The target is a KTSC domain-containing protein from Rhizobiaceae.

Target sequence: MHRIAVSSRLIAEIAYDPDRQHLDVTFQDGVVRELAQVPTKTVSGLLTATSPGSYYMTYIRKVFPRRDGTAASQSARTA

Starting minibinder sequence: SLEKELLRAMRELAKKLSEKAIERAVEIFSRKDPQAGAIMFVFYLIYREARKEGKSKEEIRKALNKYIEEVKKEFEKAEKANQ

Structure prediction before any mutation:
């Protein structure tokens, strides 16, 4: 998984595994979002966008499943 | 210049089609400049996608060379806008 710095007021860096289609987004405040099922074209779009932050908010946020949340707190504790 | 260095590197990498060499170039350029790193990473993703689709070496080179030309045009466009 390669870490790529991003020039953005929102996003500090990303890490992407094209084989697993796993995208980790590290925000400037240190929060990390671990996403699954992210197509390579979406990552290329993010990295070539005029505003990577706007691209993320429009095409990535709430579109792809989180993989860390599935494994962590939101899981089986209520069921 | 960094732009010329990046274009030269991408052209050499398109000839070799070595995944390890491309991955190393991603790291090298990312340390030099975030934009250069991102450009090289997109180059890498084009390579990886073409490999996953079973494209021939010739088809992969064609796709990579098309991207190189697009990057070259963007650099030239930015340079003229600053004149």
């Amino acid at each position: 998984m390669h870490r790529i710095a991003v020039s953005s007021r929102l996003i500090a860096e990303i890490a992407y595994d094209p084989d697993r289609q796993h995208l980790d987004v590290t925000f400037q405040d240190g929060v990390v979002r671990e996403l699954a099922q992210v197509p390579t074209k979406t990552v290329s779009g993010l990295l070539t966008a005029t505003s990577p932050g706007s691209y993320y908010m429009t095409y990535i946020r709430k579109v792809f499943p989180r993989r860390d949340g599935t494994a962590a707190s939101q899981s089986a504790r209520t069921a | 210049s960094l732009e010329k260095e990046l274009l030269r590197a991408m052209r050499e990498l398109a000839k070799k089609l070595s995944e390890k060499a491309i991955e190393r170039a991603v790291e090298i350029f990312s340390r030099k400049d975030p934009q250069a790193g991102a450009i090289m990473f997109v180059f890498y993703l084009i390579y990886r996608e073409a490999r996953k689709e079973g494209k021939s070496k010739e088809e992969i080179r064609k796709a990579l060379n098309k991207y190189i030309e697009e990057v070259k045009k963007e650099f030239e466009k930015a340079e003229k806008a600053n004149q």

Every structure and binding outcome here comes from computation, and none from experiment.

## Step 1: V42->A/E49->D

Shortening two side chains on the binder's third helix, V42->A/E49->D, makes the modelled interaction much weaker than that of the starting design, our first baseline. V42 rests against the target's S44 and L47, while alanine reaches only L47. D49 still touches the target's T40 but loses the hydrogen bond that glutamate made, forming a salt bridge with the target's K41 instead. Either edit could be responsible, and both are dropped.

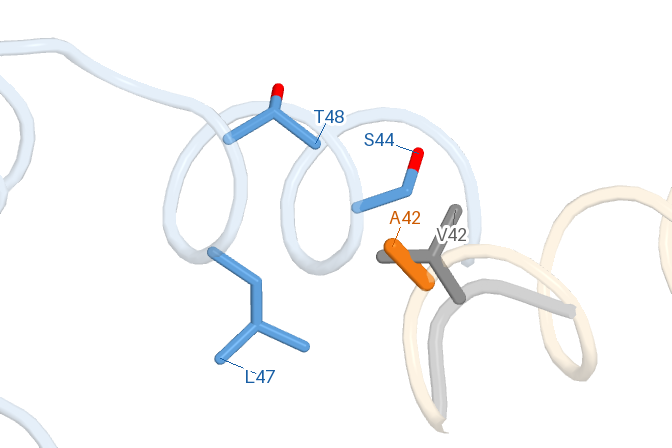
V42->A beside target residues S44, L47 and T48, with the old side chain in gray, the new one in orange and the target's residues in blue. Dashes in these pictures mark polar contacts in a single prediction; a bond that most other predictions lack is treated as absent in the text.

## Step 2: K80->R

With K80->R, predicted binding is essentially unchanged. This position in the binder's fourth helix makes no lasting contact with the target as either lysine or arginine, and the positive charge is preserved. The baseline keeps K80.

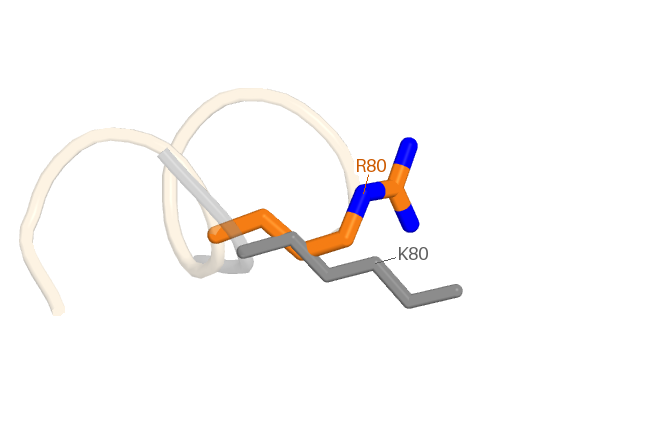
K80->R, with the old binder laid onto the new pose and no target residue near enough to draw.

## Step 3: L45->W

The L45->W variant is expected to be a much weaker binder. In the baseline, L45 extends from the third helix to sit among the target's Y16, P18, T40 and V43. With tryptophan, the complex cannot be modelled confidently, so there are no reliable new contacts to compare. A rigid double ring may simply be the wrong shape for this spot. Leucine stays.

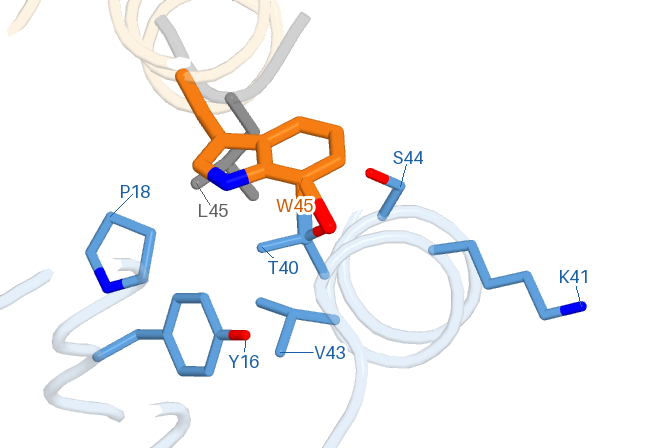
L45->W with target residues Y16, P18, T40, K41, V43 and S44.

## Step 4: V42->L

V42->L weakens the modelled interaction. Leucine keeps valine's contacts with the target's S44 and L47 and also reaches T48, so no lost contact explains the result. Perhaps the longer side chain fits less comfortably against this target helix. Touching more residues need not mean packing better, and the baseline retains valine.

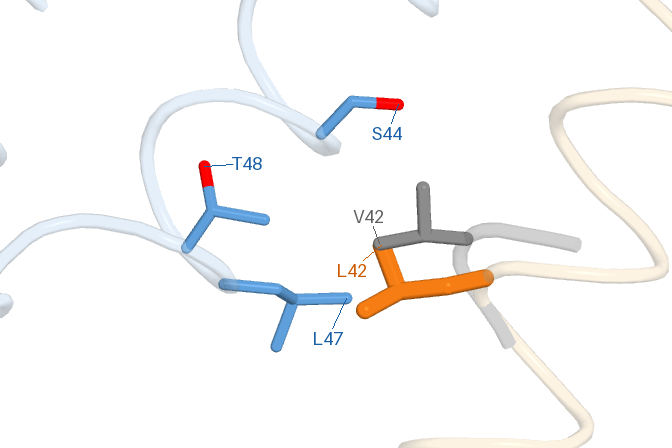
V42->L next to the target's S44, L47 and T48.

## Step 5: R48->F

After R48->F, the design is expected to be a stronger binder. Arginine, on the third helix, lies against P18 in a target loop and forms a salt bridge with its neighbour D19. Phenylalanine gives up the charge pairing and packs against both residues. Aromatic rings often sit well on proline, and that may be worth more here than a salt bridge competing with water. F48 enters the baseline.

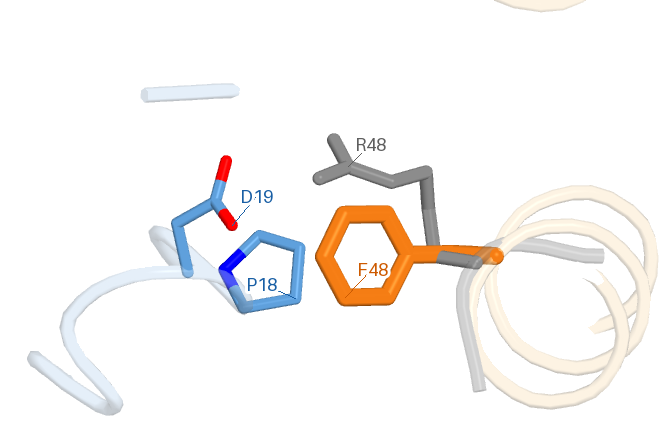
R48->F alongside the target's P18 and D19.

## Step 6: P34->K

The modelled interaction gets stronger with P34->K. Both residues touch the target's A5, so the contacts offer no clear explanation. Position 34 lies at the beginning of the binder's third helix, and replacing proline's rigid ring might let that end settle differently against the target. K34 is carried forward.

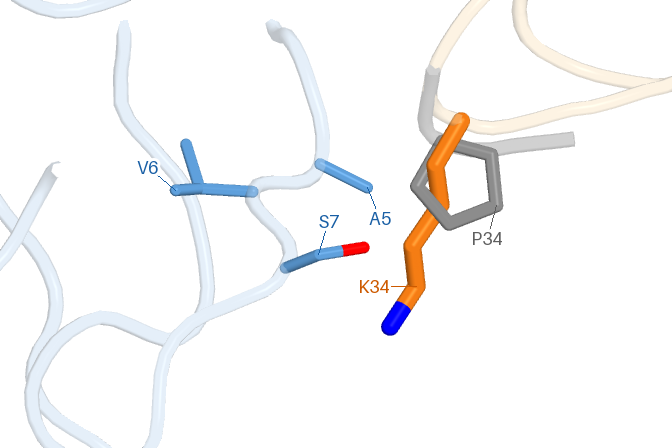
P34->K near target residues A5, V6 and S7.

## Step 7: K15->Q

K15->Q leaves the modelled interaction about where it was. The edit removes a positive charge from the binder's first helix, at a position that engages the target neither before nor after. The baseline continues with lysine.

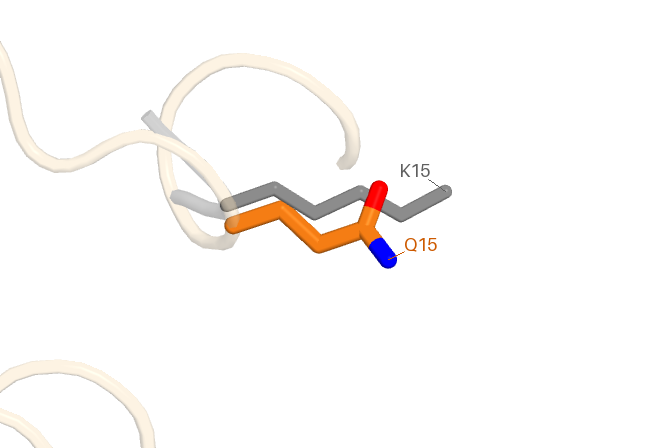
K15->Q, with no target residue close enough to be shown.

## Step 8: V26->G

Predicted binding hardly moves with V26->G. Valine, on the binder's second helix, only grazes the target's I4, and glycine has no stable contact at all. That light touch apparently contributes little. The edit is not kept.

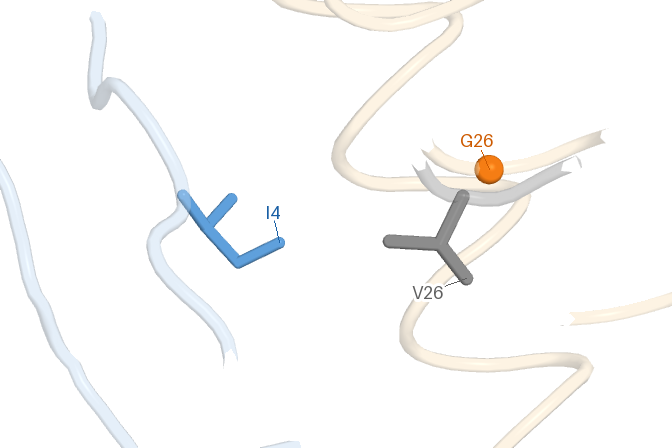
V26->G and the target's I4.

## Step 9: E23->L/F41->Y

Together, E23->L/F41->Y give what is expected to be a stronger binder. Both positions meet H2, a histidine on a target strand. On the binder's second helix, E23 both packs against it and hydrogen bonds to it, whereas L23 only packs. On the third helix, Y41 preserves phenylalanine's contacts with the target's H2, I4, Y16 and L47, and its hydroxyl allows a new hydrogen bond to H2.

The histidine thus changes polar partners and gains a nonpolar neighbour, while the binder's Y44 and L45 lose touch with the target's P18. The new arrangement around H2 plausibly explains the gain, though neither edit can be credited alone. Both join the baseline.

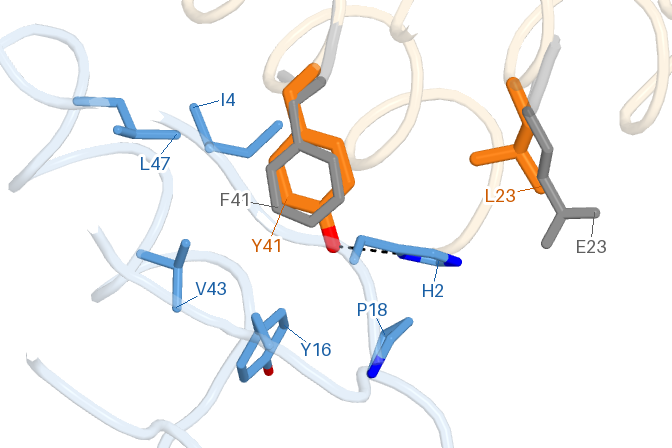
E23->L/F41->Y with the target's H2, I4, Y16, P18, V43 and L47.

## Step 10: L45->T

L45->T makes the modelled interaction far weaker. Leucine now contacts the target's Y16, T40 and V43, and the threonine variant yields no trustworthy pose. Threonine is shorter, more polar and less at home in a helix. Taken with the tryptophan result, this suggests a site that is particular about shape. L45 remains.

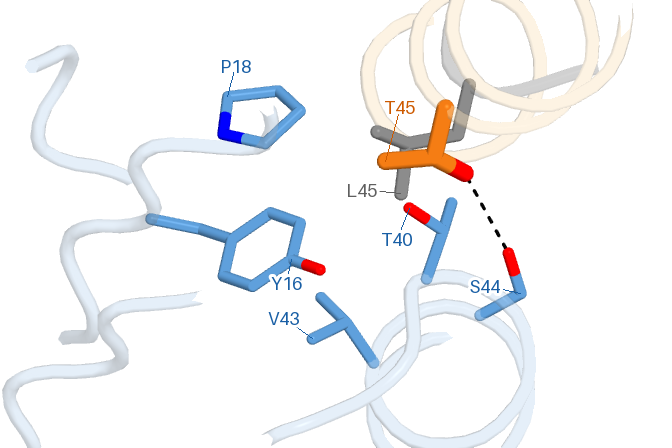
L45->T among target residues Y16, P18, T40, V43 and S44.

## Step 11: V42->Y/L45->M

The pair V42->Y/L45->M is expected to produce a much weaker binder. In the current baseline, V42 touches the target's S44, L47 and T48, and L45 sits one helical turn away against Y16, T40 and V43. The variant has no reliable placement on the target. Tyrosine's bulk or methionine's longer, flexible chain could each disturb this patch, and their effects cannot be separated. Neither is adopted.

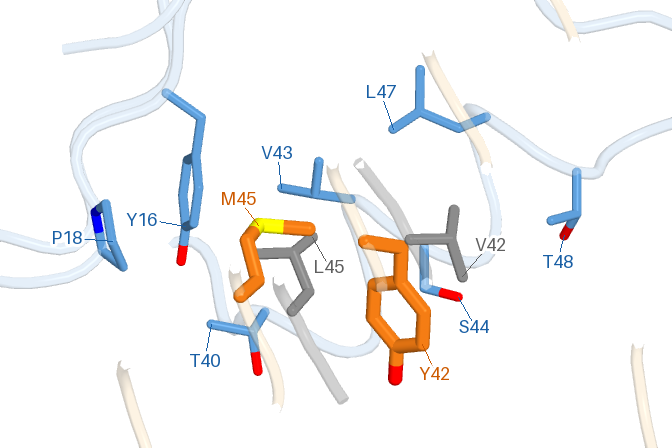
V42->Y/L45->M with the target's Y16, P18, T40, V43, S44, L47 and T48.

## Step 12: F48->R

Restoring the original residue with F48->R weakens the modelled interaction. Arginine recovers its salt bridge to the target's D19 and still touches P18, replacing the ring that lay against both. This agrees with step 5, now with other edits in place: the loop seems to favor aromatic packing over this charge pair. The baseline holds on to F48.

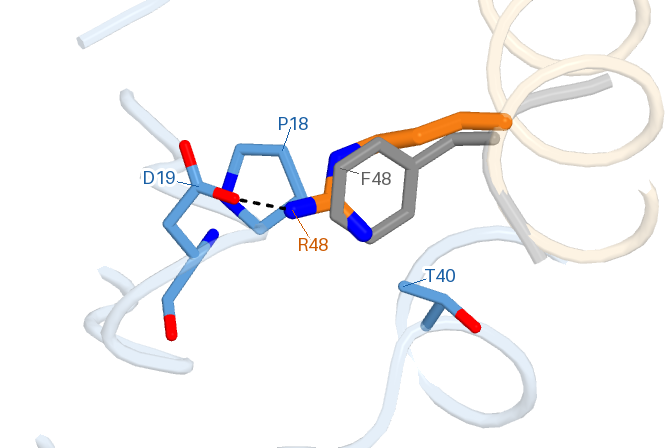
F48->R near the target's P18, D19 and T40.

## Step 13: L23->H

With L23->H, the design is expected to be a weaker binder. The new histidine packs on the target's H2, as leucine does, and adds a hydrogen bond to it. But the binder's Y41 loses its own bond to H2 and bonds to the target's Y16 backbone instead.

Other contacts shift too: the binder's Y44 moves from H2 to P18, its V26 picks up H2, and its L45 lets go of T40. The added hydrogen bond seems to come at the expense of a better overall arrangement, and L23 stays.

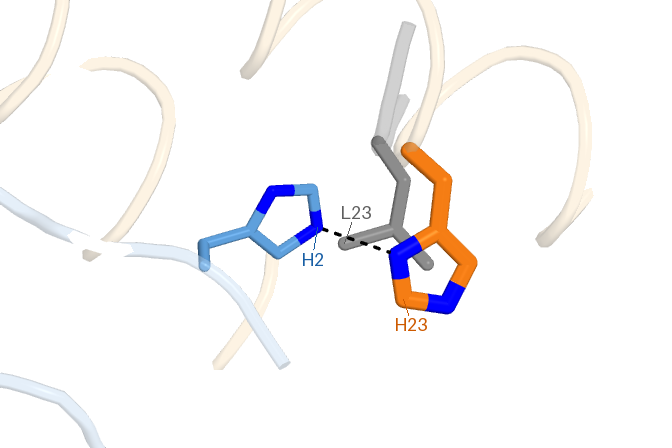
L23->H beside the target's H2.

## Step 14: L23->T

The modelled interaction gets weaker with L23->T. Threonine only brushes the target's H2, where leucine packs against it. The binder's Y41 again trades its hydrogen bond to H2 for one to the Y16 backbone, and its L45 regains the target's P18. Both lost interactions with H2 could matter, and the edit is discarded.

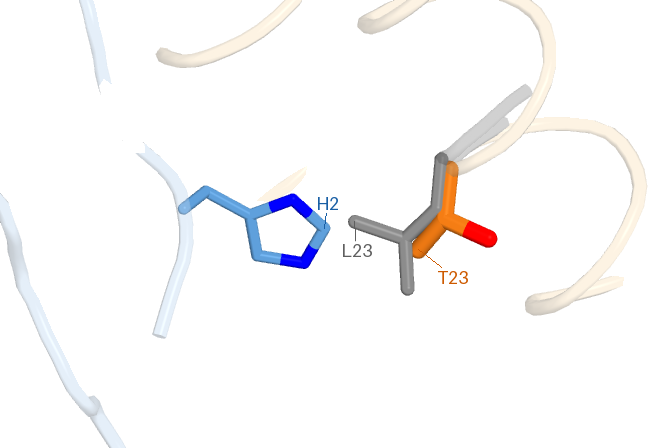
L23->T facing the target's H2.

## Step 15: L23->V

L23->V is expected to give a weaker binder. Valine is nonpolar like leucine but shorter, and scarcely reaches the target's H2. The binder's L45 again picks up the target's P18, but this time Y41 keeps its hydrogen bond to H2. Losing that bond therefore cannot explain every result at position 23. Leucine seems to matter for its combination of reach and nonpolar character, and it remains in the baseline.

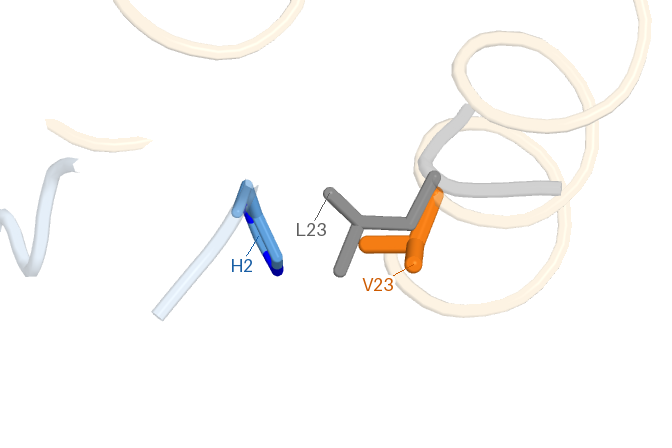
L23->V with target residue H2.

## Step 16: A38->M

A38->M makes no real difference to the modelled interaction. Alanine, on the third helix, touches the target's L47. Methionine keeps that contact and extends to V6 and S7 in a target loop, while the binder's F48 gains a contact with T40. There appears to be room here, but filling it with methionine brings no predicted benefit. A38 is retained.

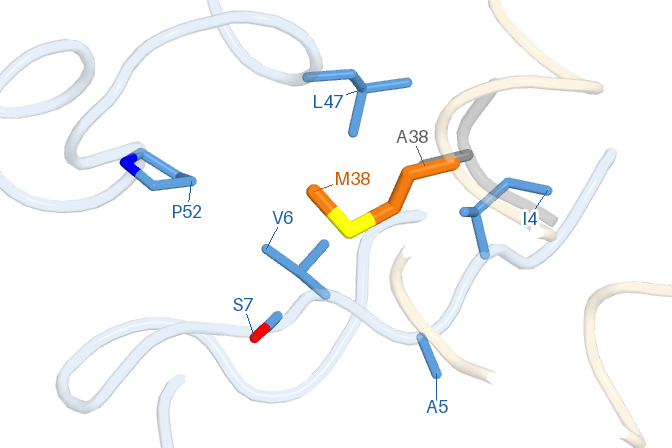
A38->M with the target's I4, A5, V6, S7, L47 and P52.

## Step 17: S30->A/L45->I

The modelled interaction becomes much weaker with S30->A/L45->I. On the second helix, S30 makes only a glancing contact with the target's I4, which alanine loses. Isoleucine at 45 keeps the target's T40 and V43 but exchanges Y16 for S44. It is the same size as leucine but branches closer to the backbone, which may keep it from reaching Y16. Earlier results make position 45 the likelier cause, although this pair does not isolate it. Both edits are dropped.

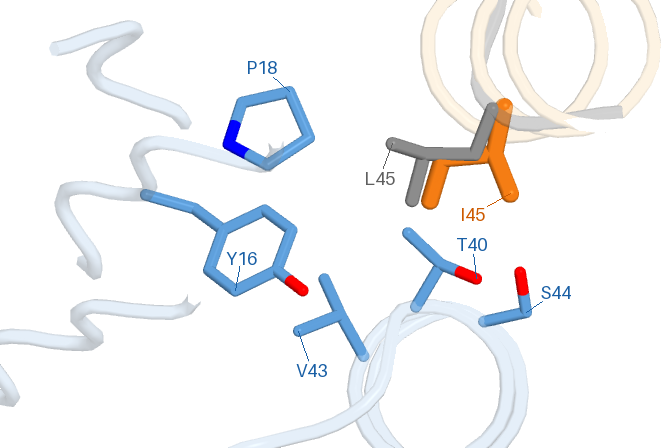
L45->I with target residues Y16, P18, T40, V43 and S44.

## Step 18: V42->N

The V42->N variant is expected to be a weaker binder. Asparagine stays against the target's S44 and forms a hydrogen bond with it, but loses valine's packing on L47 and T48. The polar bond apparently does not make up for that loss. Together with the leucine result, this points to a preference for a compact, nonpolar side chain, and V42 stays.

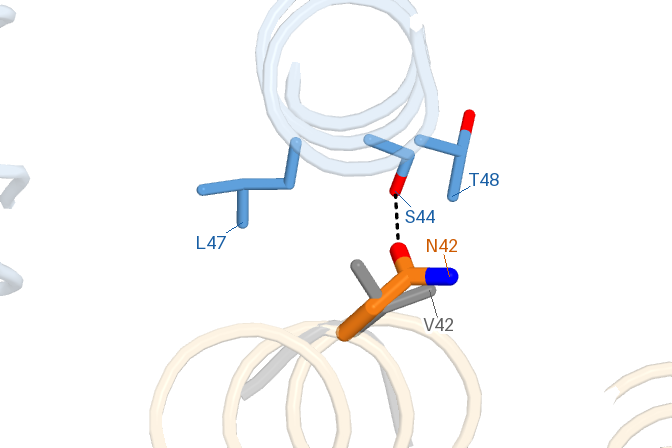
V42->N against the target's S44, L47 and T48.

## The resulting design

The best design overall is the baseline reached in step 9, carrying E23->L/P34->K/F41->Y/R48->F. It is expected to be a much stronger binder than the starting design, and its interface is modelled with confidence.

Final sequence: SLEKELLRAMRELAKKLSEKAILRAVEIFSRKDKQAGAIMYVFYLIYFEARKEGKSKEEIRKALNKYIEEVKKEFEKAEKANQ

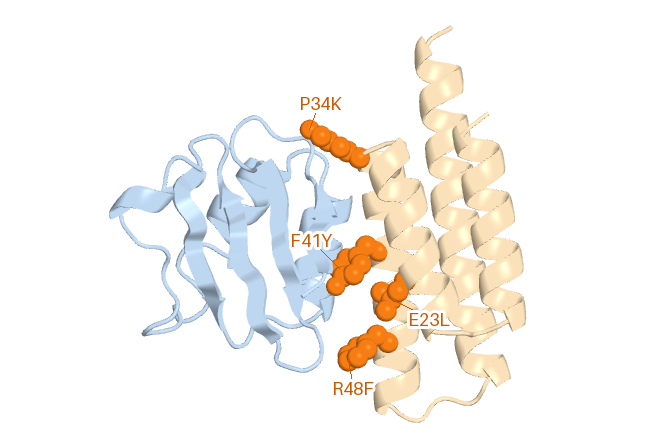
The whole final complex, with the target in pale blue, the binder in pale orange and the side chains that differ from the start as orange spheres.

## What this target wants

The predictions favor a binder whose third helix lays a largely nonpolar face against the target. Leucine at binder position 45, meeting the target's Y16, T40 and V43, looks especially hard to replace: every variant that changes it, alone or in a pair, is predicted to bind much more weakly. Position 42 does best with valine against the target's S44, L47 and T48. Nearby, the binder's E49 hydrogen bonds to T40, though its contribution is never tested alone.

Around the target's H2, the favored combination is leucine at binder position 23 and tyrosine at 41, with the binder's Y44 also packing there. Leucine supplies nonpolar reach, while tyrosine hydrogen bonds to H2 and spans the target's I4, Y16 and L47. The target's P18 and D19 suit phenylalanine at binder position 48 better than arginine. Lysine is preferred to proline at 34, for reasons the contacts leave open, and alanine is enough at 38.

The predictions argue against reshaping position 45, putting a longer or polar residue at 42, and using a shorter or polar residue at 23. The edits tried at binder positions 15, 26 and 80 change little. At 23, 42 and 48 alike, a well-fitted nonpolar side chain is predicted to beat an alternative that offers a hydrogen bond or salt bridge.